# A helical minibinder against a Tumebacillus tetratricopeptide repeat protein

## The starting design and its pose

The target was a tetratricopeptide repeat group 5 domain-containing protein from Tumebacillus. Nothing here was made or assayed, and all structures and binding effects are computed predictions.

Target sequence: MLSTTYHFLFDVEPALVCAHPDLDGLHCLAERLYQKGKLQQAEQLFLQALAHPELDVHTETKVSVLEHLGLIATRNKLYEDAVQYFELALQAIDQA

Starting binder, 83 residues: SRIYRWALRRAASKEFLEEGIKRLSKLKEIEKELEEEDEDEDEEEEELDEIADAIIDRAEEMMKRVWEAIEEEEEEEEEEEED

The binder met the target with two helices. On helix 1, Phe16, Leu17, Ile21 and Leu24 covered a hydrophobic strip formed by target Tyr79, Ala82, Val83, Phe86, Ala89 and Leu90. Binder Ser13 hydrogen-bonded to target Glu67, and binder Lys14 paired with target Asp94. Helix 2 lay along target His68, Leu71, Thr74 and Arg75, with salt bridges to target Arg75 and Lys77. Each mutant was compared with the template, the best design up to that point.

## Helix 1 and the hydrophobic strip

The short version for L24F/E31R: likely far worse binding. Binder Leu24 had nestled among target Tyr79, Ala82, Val83 and Phe86, while binder Glu31 only grazed Tyr79. The mutant could not be placed reliably on the target. A rigid phenyl ring may have been too bulky for the leucine's site, but the charge reversal at 31 could also have contributed.

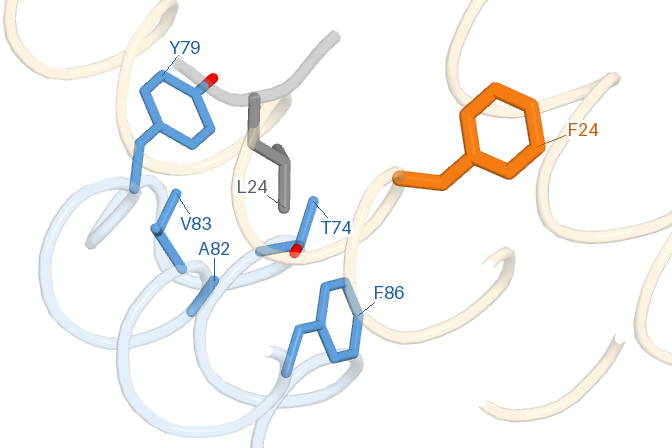
L24F laid onto the template's pose near target Tyr79, Ala82, Val83 and Phe86, with the old side chain gray, the new one orange and target residues blue. Only one of the repeated predictions is pictured each time, with dashes for its possible hydrogen bonds; a bond that most other predictions lack is treated as absent in the text.

The sequence containing R9K/S13I/L17P was predicted to bind far more loosely. Binder Arg9 and Ser13 had made polar contacts with target Glu67, and Leu17 had rested against target Phe86, Ala89 and Leu90. Again no dependable pose emerged. Proline lacks the backbone NH that a helix needs, making L17P the natural suspect, though it was not tested alone.

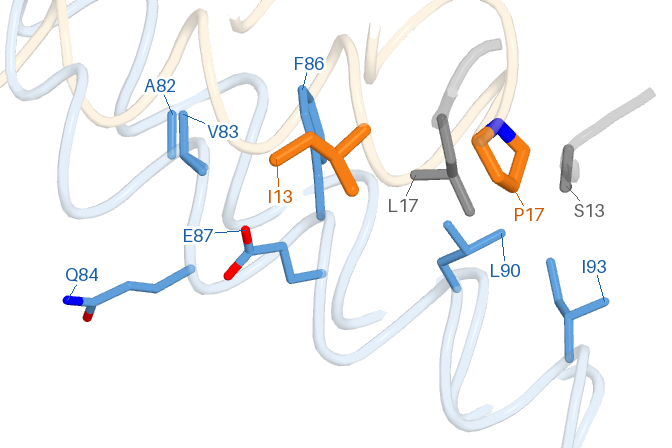
L17P and S13I laid onto the template's pose near target Phe86, Glu87, Leu90 and Ile93.

## The flanks of the strip and helix 2

When it came to K14R/K28L/A59G, predicted binding got better, and this mutant became the template. Binder Arg14 kept the salt bridge to target Asp94 and also lay against Leu90 and Ile93. Binder Leu28 added target Tyr79 to the lysine's contact with Glu80. Gly59 nearly lost touch with target Leu71, which binder Met63 now reached. Broader nonpolar contact may have helped, but no single mutation could be credited.

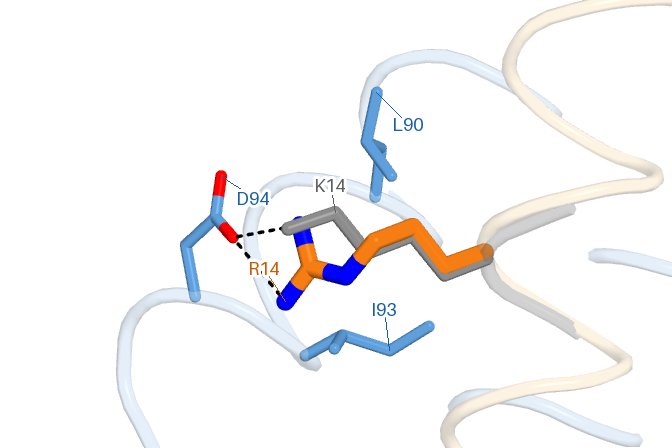
K14R beside target Leu90, Ile93 and Asp94.

The short version for G59W: likely no change. The tryptophan spread across target Glu67, His68 and Leu71, where glycine had offered almost nothing. However, binder Glu60 lost its hydrogen bond to target Tyr34, and binder Met63 left target Glu67. Gains and losses may have cancelled, and Gly59 stayed.

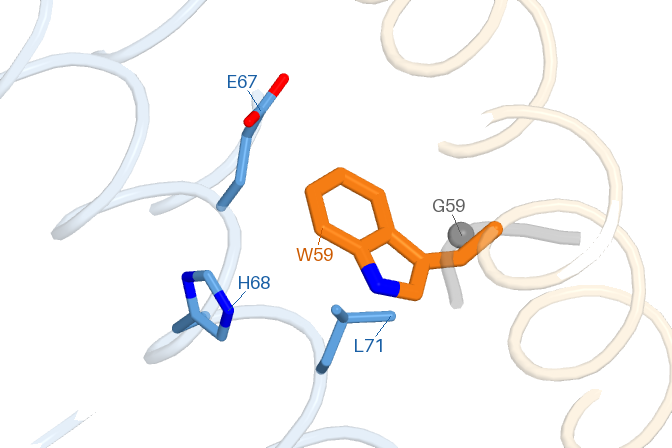
G59W beside target Glu67, His68 and Leu71.

The sequence containing W6Y bound with about the same predicted tightness. Binder Trp6 had leaned on target Thr59 and Glu60, whereas the smaller tyrosine only brushed Glu60. Binder Arg10 formed a salt bridge with that glutamate, perhaps making up the difference. The template kept Trp6.

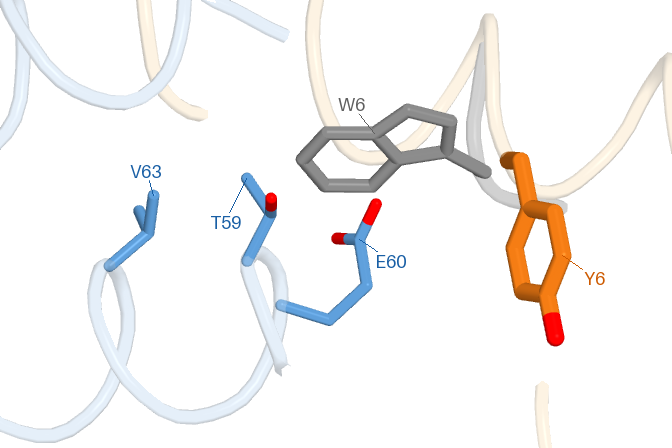
W6Y near target Thr59, Glu60 and Val63.

As for the reversion R14K, computed binding stayed about where it was. Lysine retained the salt bridge to target Asp94 and the contact with Leu90, giving up only Ile93. Either long, positive side chain seemed adequate, which suggested that K14R alone did not explain the earlier gain. Arg14 remained.

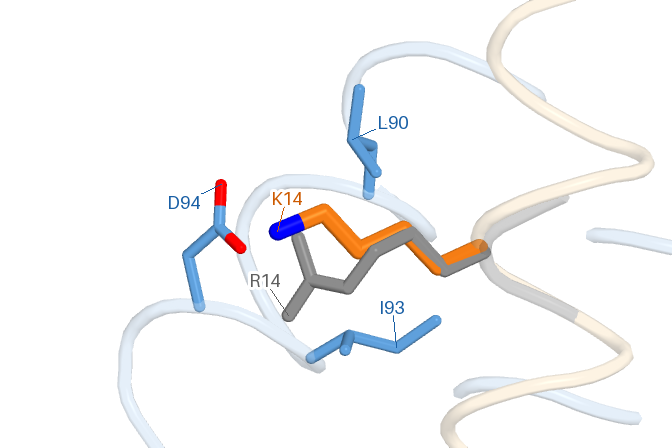
R14K beside target Leu90, Ile93 and Asp94.

The short version for S13V/E60D: likely worse binding. Binder Val13 touched target Ile93 but had no hydroxyl to keep the serine's hydrogen bond to Glu67. Binder Asp60 preserved the glutamate's bonds to target Tyr34 and Arg75. The contacts pointed toward position 13, although aspartate is also a poorer helix former than glutamate, and the two effects were not separated.

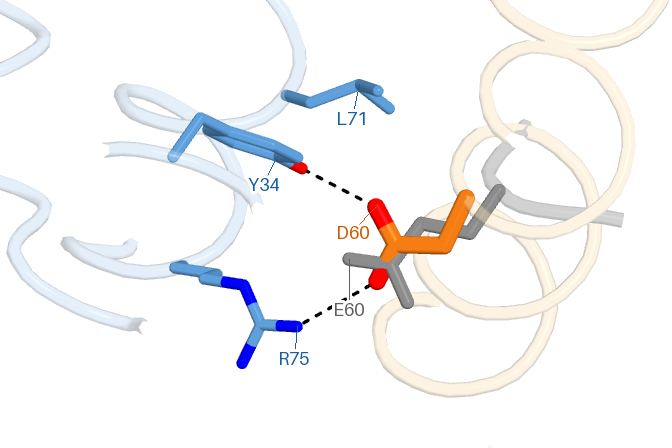
E60D beside target Tyr34, Leu71 and Arg75.

## Around target Glu67, Phe86 and Tyr79

The sequence containing L17Y was predicted to bind far more loosely. Tyrosine kept the leucine's contacts with target Glu67, Phe86, Ala89 and Leu90, reached Val63 and Ile93, and hydrogen-bonded to Glu67 and the Val63 backbone. Meanwhile, binder Ser13 lost its own bond to Glu67. The extra contacts probably came at the price of forcing a large, polar-tipped ring into a site suited to leucine.

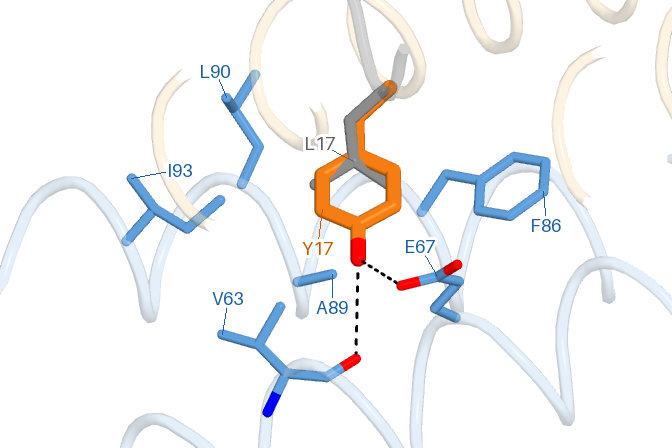
L17Y among target Val63, Glu67, Phe86, Ala89, Leu90 and Ile93.

With L27I, modelled binding got better, and the mutation was carried forward. Both leucine and isoleucine sat against target Tyr79, and the only new contact was a distant one, between binder Phe16 and target Leu71. Branching closer to the backbone may have subtly reseated the helix, but the contacts did not establish a cause.

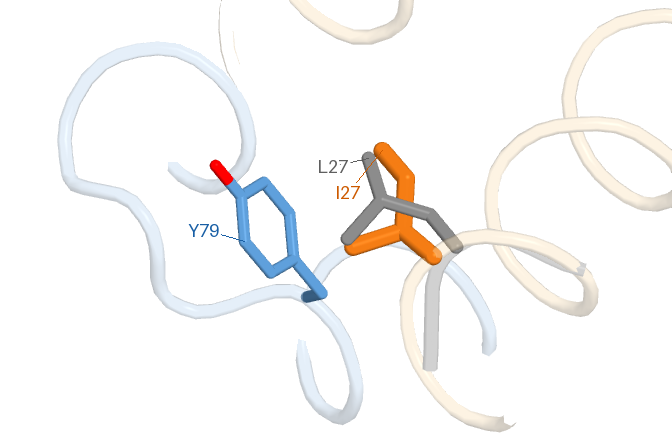
L27I beside target Tyr79.

The short version for F16V/I56T: likely far worse binding. Binder Phe16 had spanned target Leu71 and Phe86, and the short valine held neither. Binder Thr56 still met target Thr74 and Arg75, though with less nonpolar surface than isoleucine. Losing the aromatic bridge was a plausible cause, but the threonine may have shared the blame.

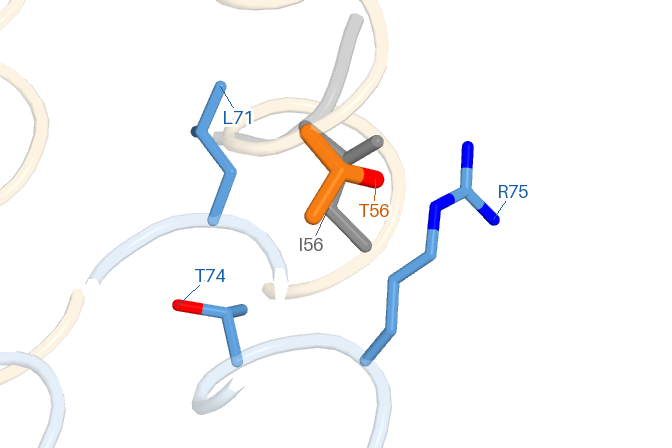
I56T near target Leu71, Thr74 and Arg75.

The sequence containing R9F bound with essentially unchanged predicted tightness. Binder position 9 traded a salt bridge with target Glu67 for ring contacts with target Glu60 and Val63, while binder Phe16 slipped off target Leu71. The salt bridge thus appeared replaceable, and the template was left as it was.

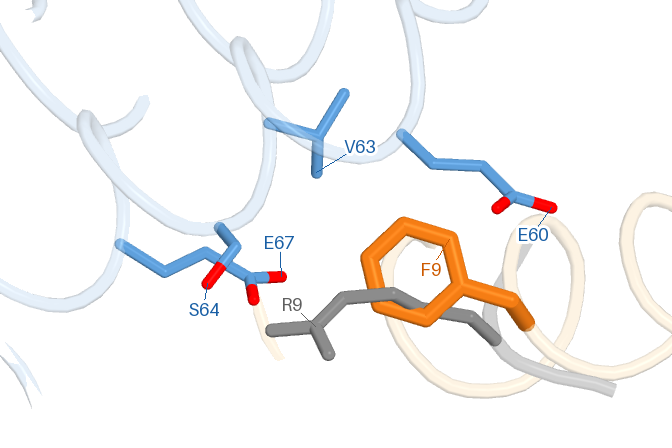
R9F near target Glu60, Val63, Ser64 and Glu67.

When it came to L28H, expected binding stayed where it was. Binder Leu28 had touched target Tyr79 and Glu80, and histidine made no lasting contact at all. This position at the end of the strip seemed to contribute little on its own. Leu28 was retained.

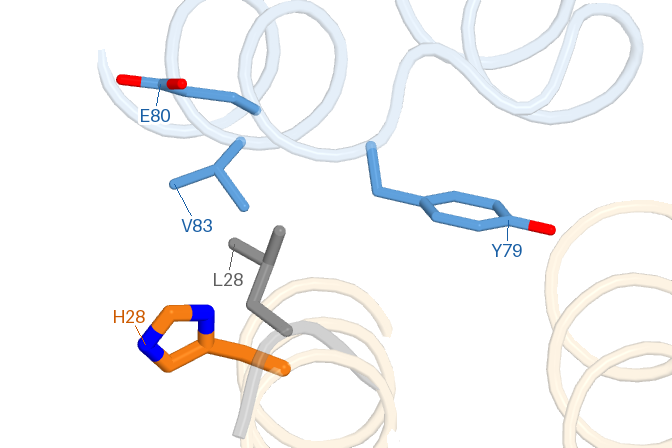
L28H near target Tyr79, Glu80 and Val83.

The short version for L17A: likely worse binding. Alanine reached only target Leu90, abandoning Glu67, Phe86 and Ala89, and a new contact between binder Arg14 and target Ile93 did not compensate. Where tyrosine had seemed to overfill this site, alanine probably left it partly empty.

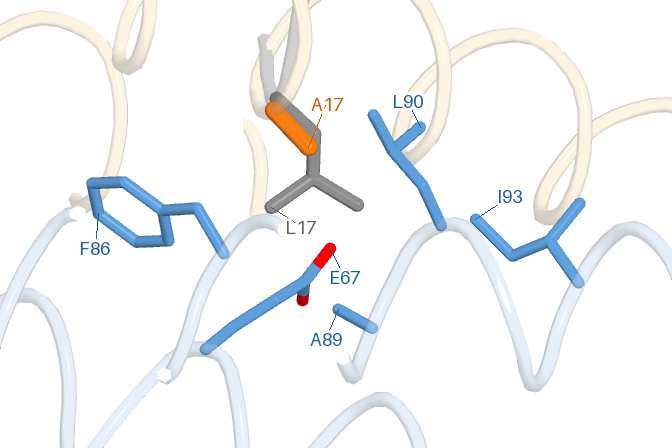
L17A among target Glu67, Phe86, Ala89, Leu90 and Ile93.

## The interface rim and the middle of helix 1

The sequence containing R5L/E44A was predicted to bind more tightly and became the template. Binder Arg5 had paired with target Glu60 in the starting design, but by now neither it nor Glu44 held a stable target contact, and neither did their replacements. Binder Ala52 even lost touch with target Tyr79. The contacts did not explain the gain, which may have arisen within the binder's own fold.

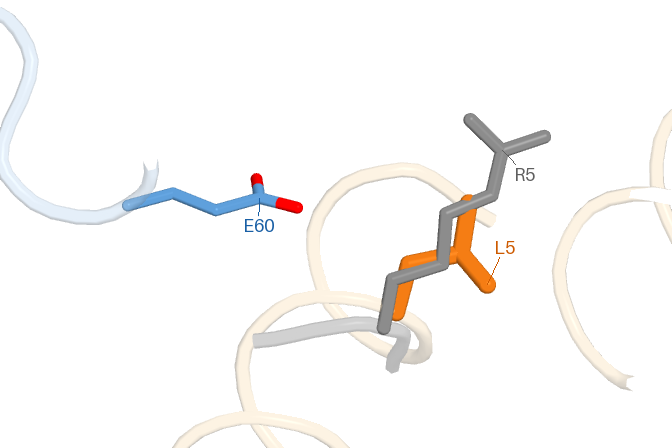
R5L near target Glu60.

As for L17K, predicted binding got far worse. Lysine kept all of the leucine's neighbors and added a salt bridge to target Glu67, while binder Arg9 lost a hydrogen bond to target Ser64. Burying a charge beside target Phe86, Ala89 and Leu90 probably cost more in lost hydration than the ion pair returned.

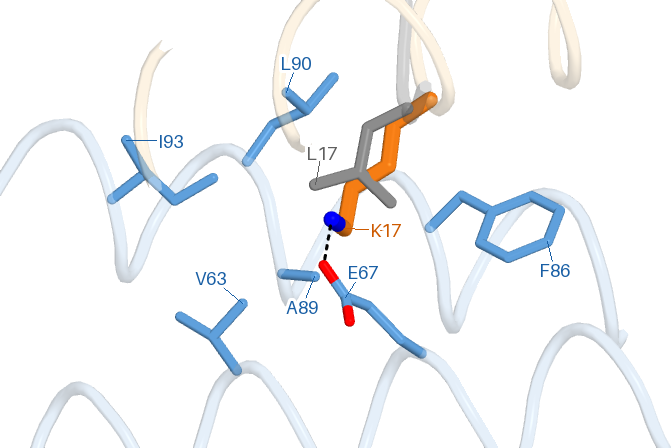
L17K among target Val63, Glu67, Phe86, Ala89, Leu90 and Ile93.

The short version for S13W: likely worse binding. Tryptophan still hydrogen-bonded to target Glu67 and also covered Glu60, Val63, Ser64 and Ile93. Nearby, however, binder Arg9 lost target Ser64, Phe16 lost target Leu71, and Leu17 lost target Glu67. The large ring seemed to displace its neighbors, so the hydrogen bond alone was apparently not enough at this position.

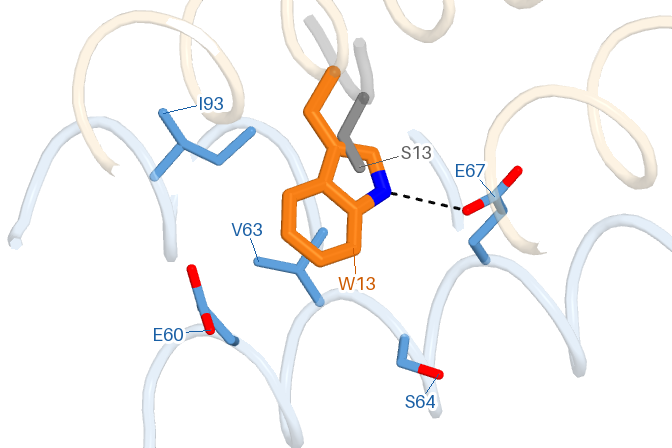
S13W beside target Glu60, Val63, Ser64, Glu67 and Ile93.

The sequence containing W67K bound more tightly in the model and was kept. Binder Trp67 had only skimmed target Glu31 and Gln35, and lysine merely brushed Gln35. Elsewhere, binder Arg10 left target Ile93 and paired with target Glu60, Arg14 gained target Leu90, and Trp6 lost target Thr59. Lysine may suit this largely unburied position better than an aromatic ring, though its own contacts did not account for the gain.

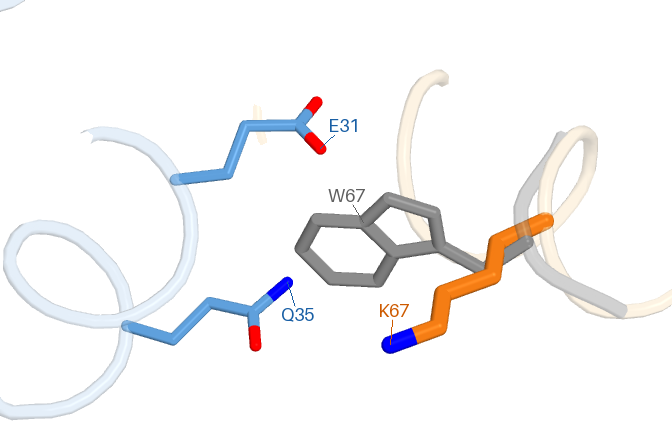
W67K near target Glu31 and Gln35.

## The whole interface

The best design overall carried R5L/K14R/L27I/K28L/E44A/A59G/W67K. It was predicted to bind far better than the starting design, with a confidently modelled interface.

Final binder: SRIYLWALRRAASREFLEEGIKRLSKILEIEKELEEEDEDEDEAEEELDEIADAIIDRGEEMMKRVKEAIEEEEEEEEEEEED

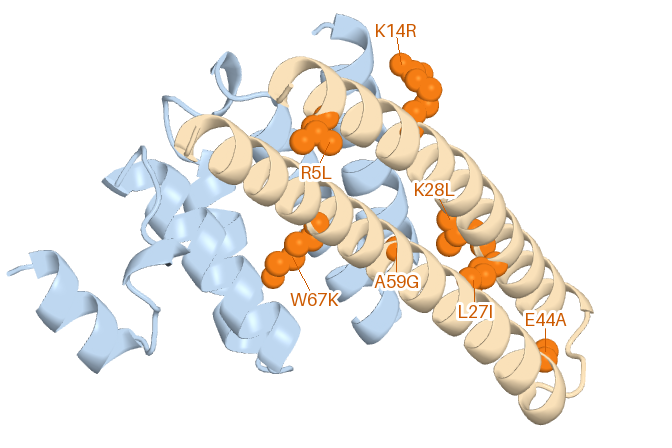
The final complex, with the target pale blue, the binder pale orange and side chains that differ from the start shown as orange spheres.

The predictions favored well-fitted hydrophobic side chains along the target strip from Tyr79 to Leu90. The clearest case was binder position 17, where leucine outperformed smaller, aromatic and charged replacements. Binder Phe16, Ile21 and Leu24 completed the cover of target Phe86, although 16 and 24 were only mutated in combination and 21 was never varied. Isoleucine was preferred to leucine at 27, against target Tyr79.

Around this core, the favored design had a small hydrogen-bond donor at binder position 13 for target Glu67, and a long, positive side chain at 14 for target Asp94. On helix 2 it kept Ile56 against target Thr74 and Arg75, Met63 against target His68 and Leu71, and the acidic Asp49 and Glu60 opposite target Lys77 and Arg75. Binder positions 6, 9, 28 and 59 tolerated the single substitutions tried, and some gains came from residues with little or no target contact.

The predictions argued against bulk at binder positions 13 and 17, against a charge or a cavity at 17 and, less directly, against proline in the middle of helix 1. On this target, a side chain that made more contacts was often no better in the model than one that simply fitted.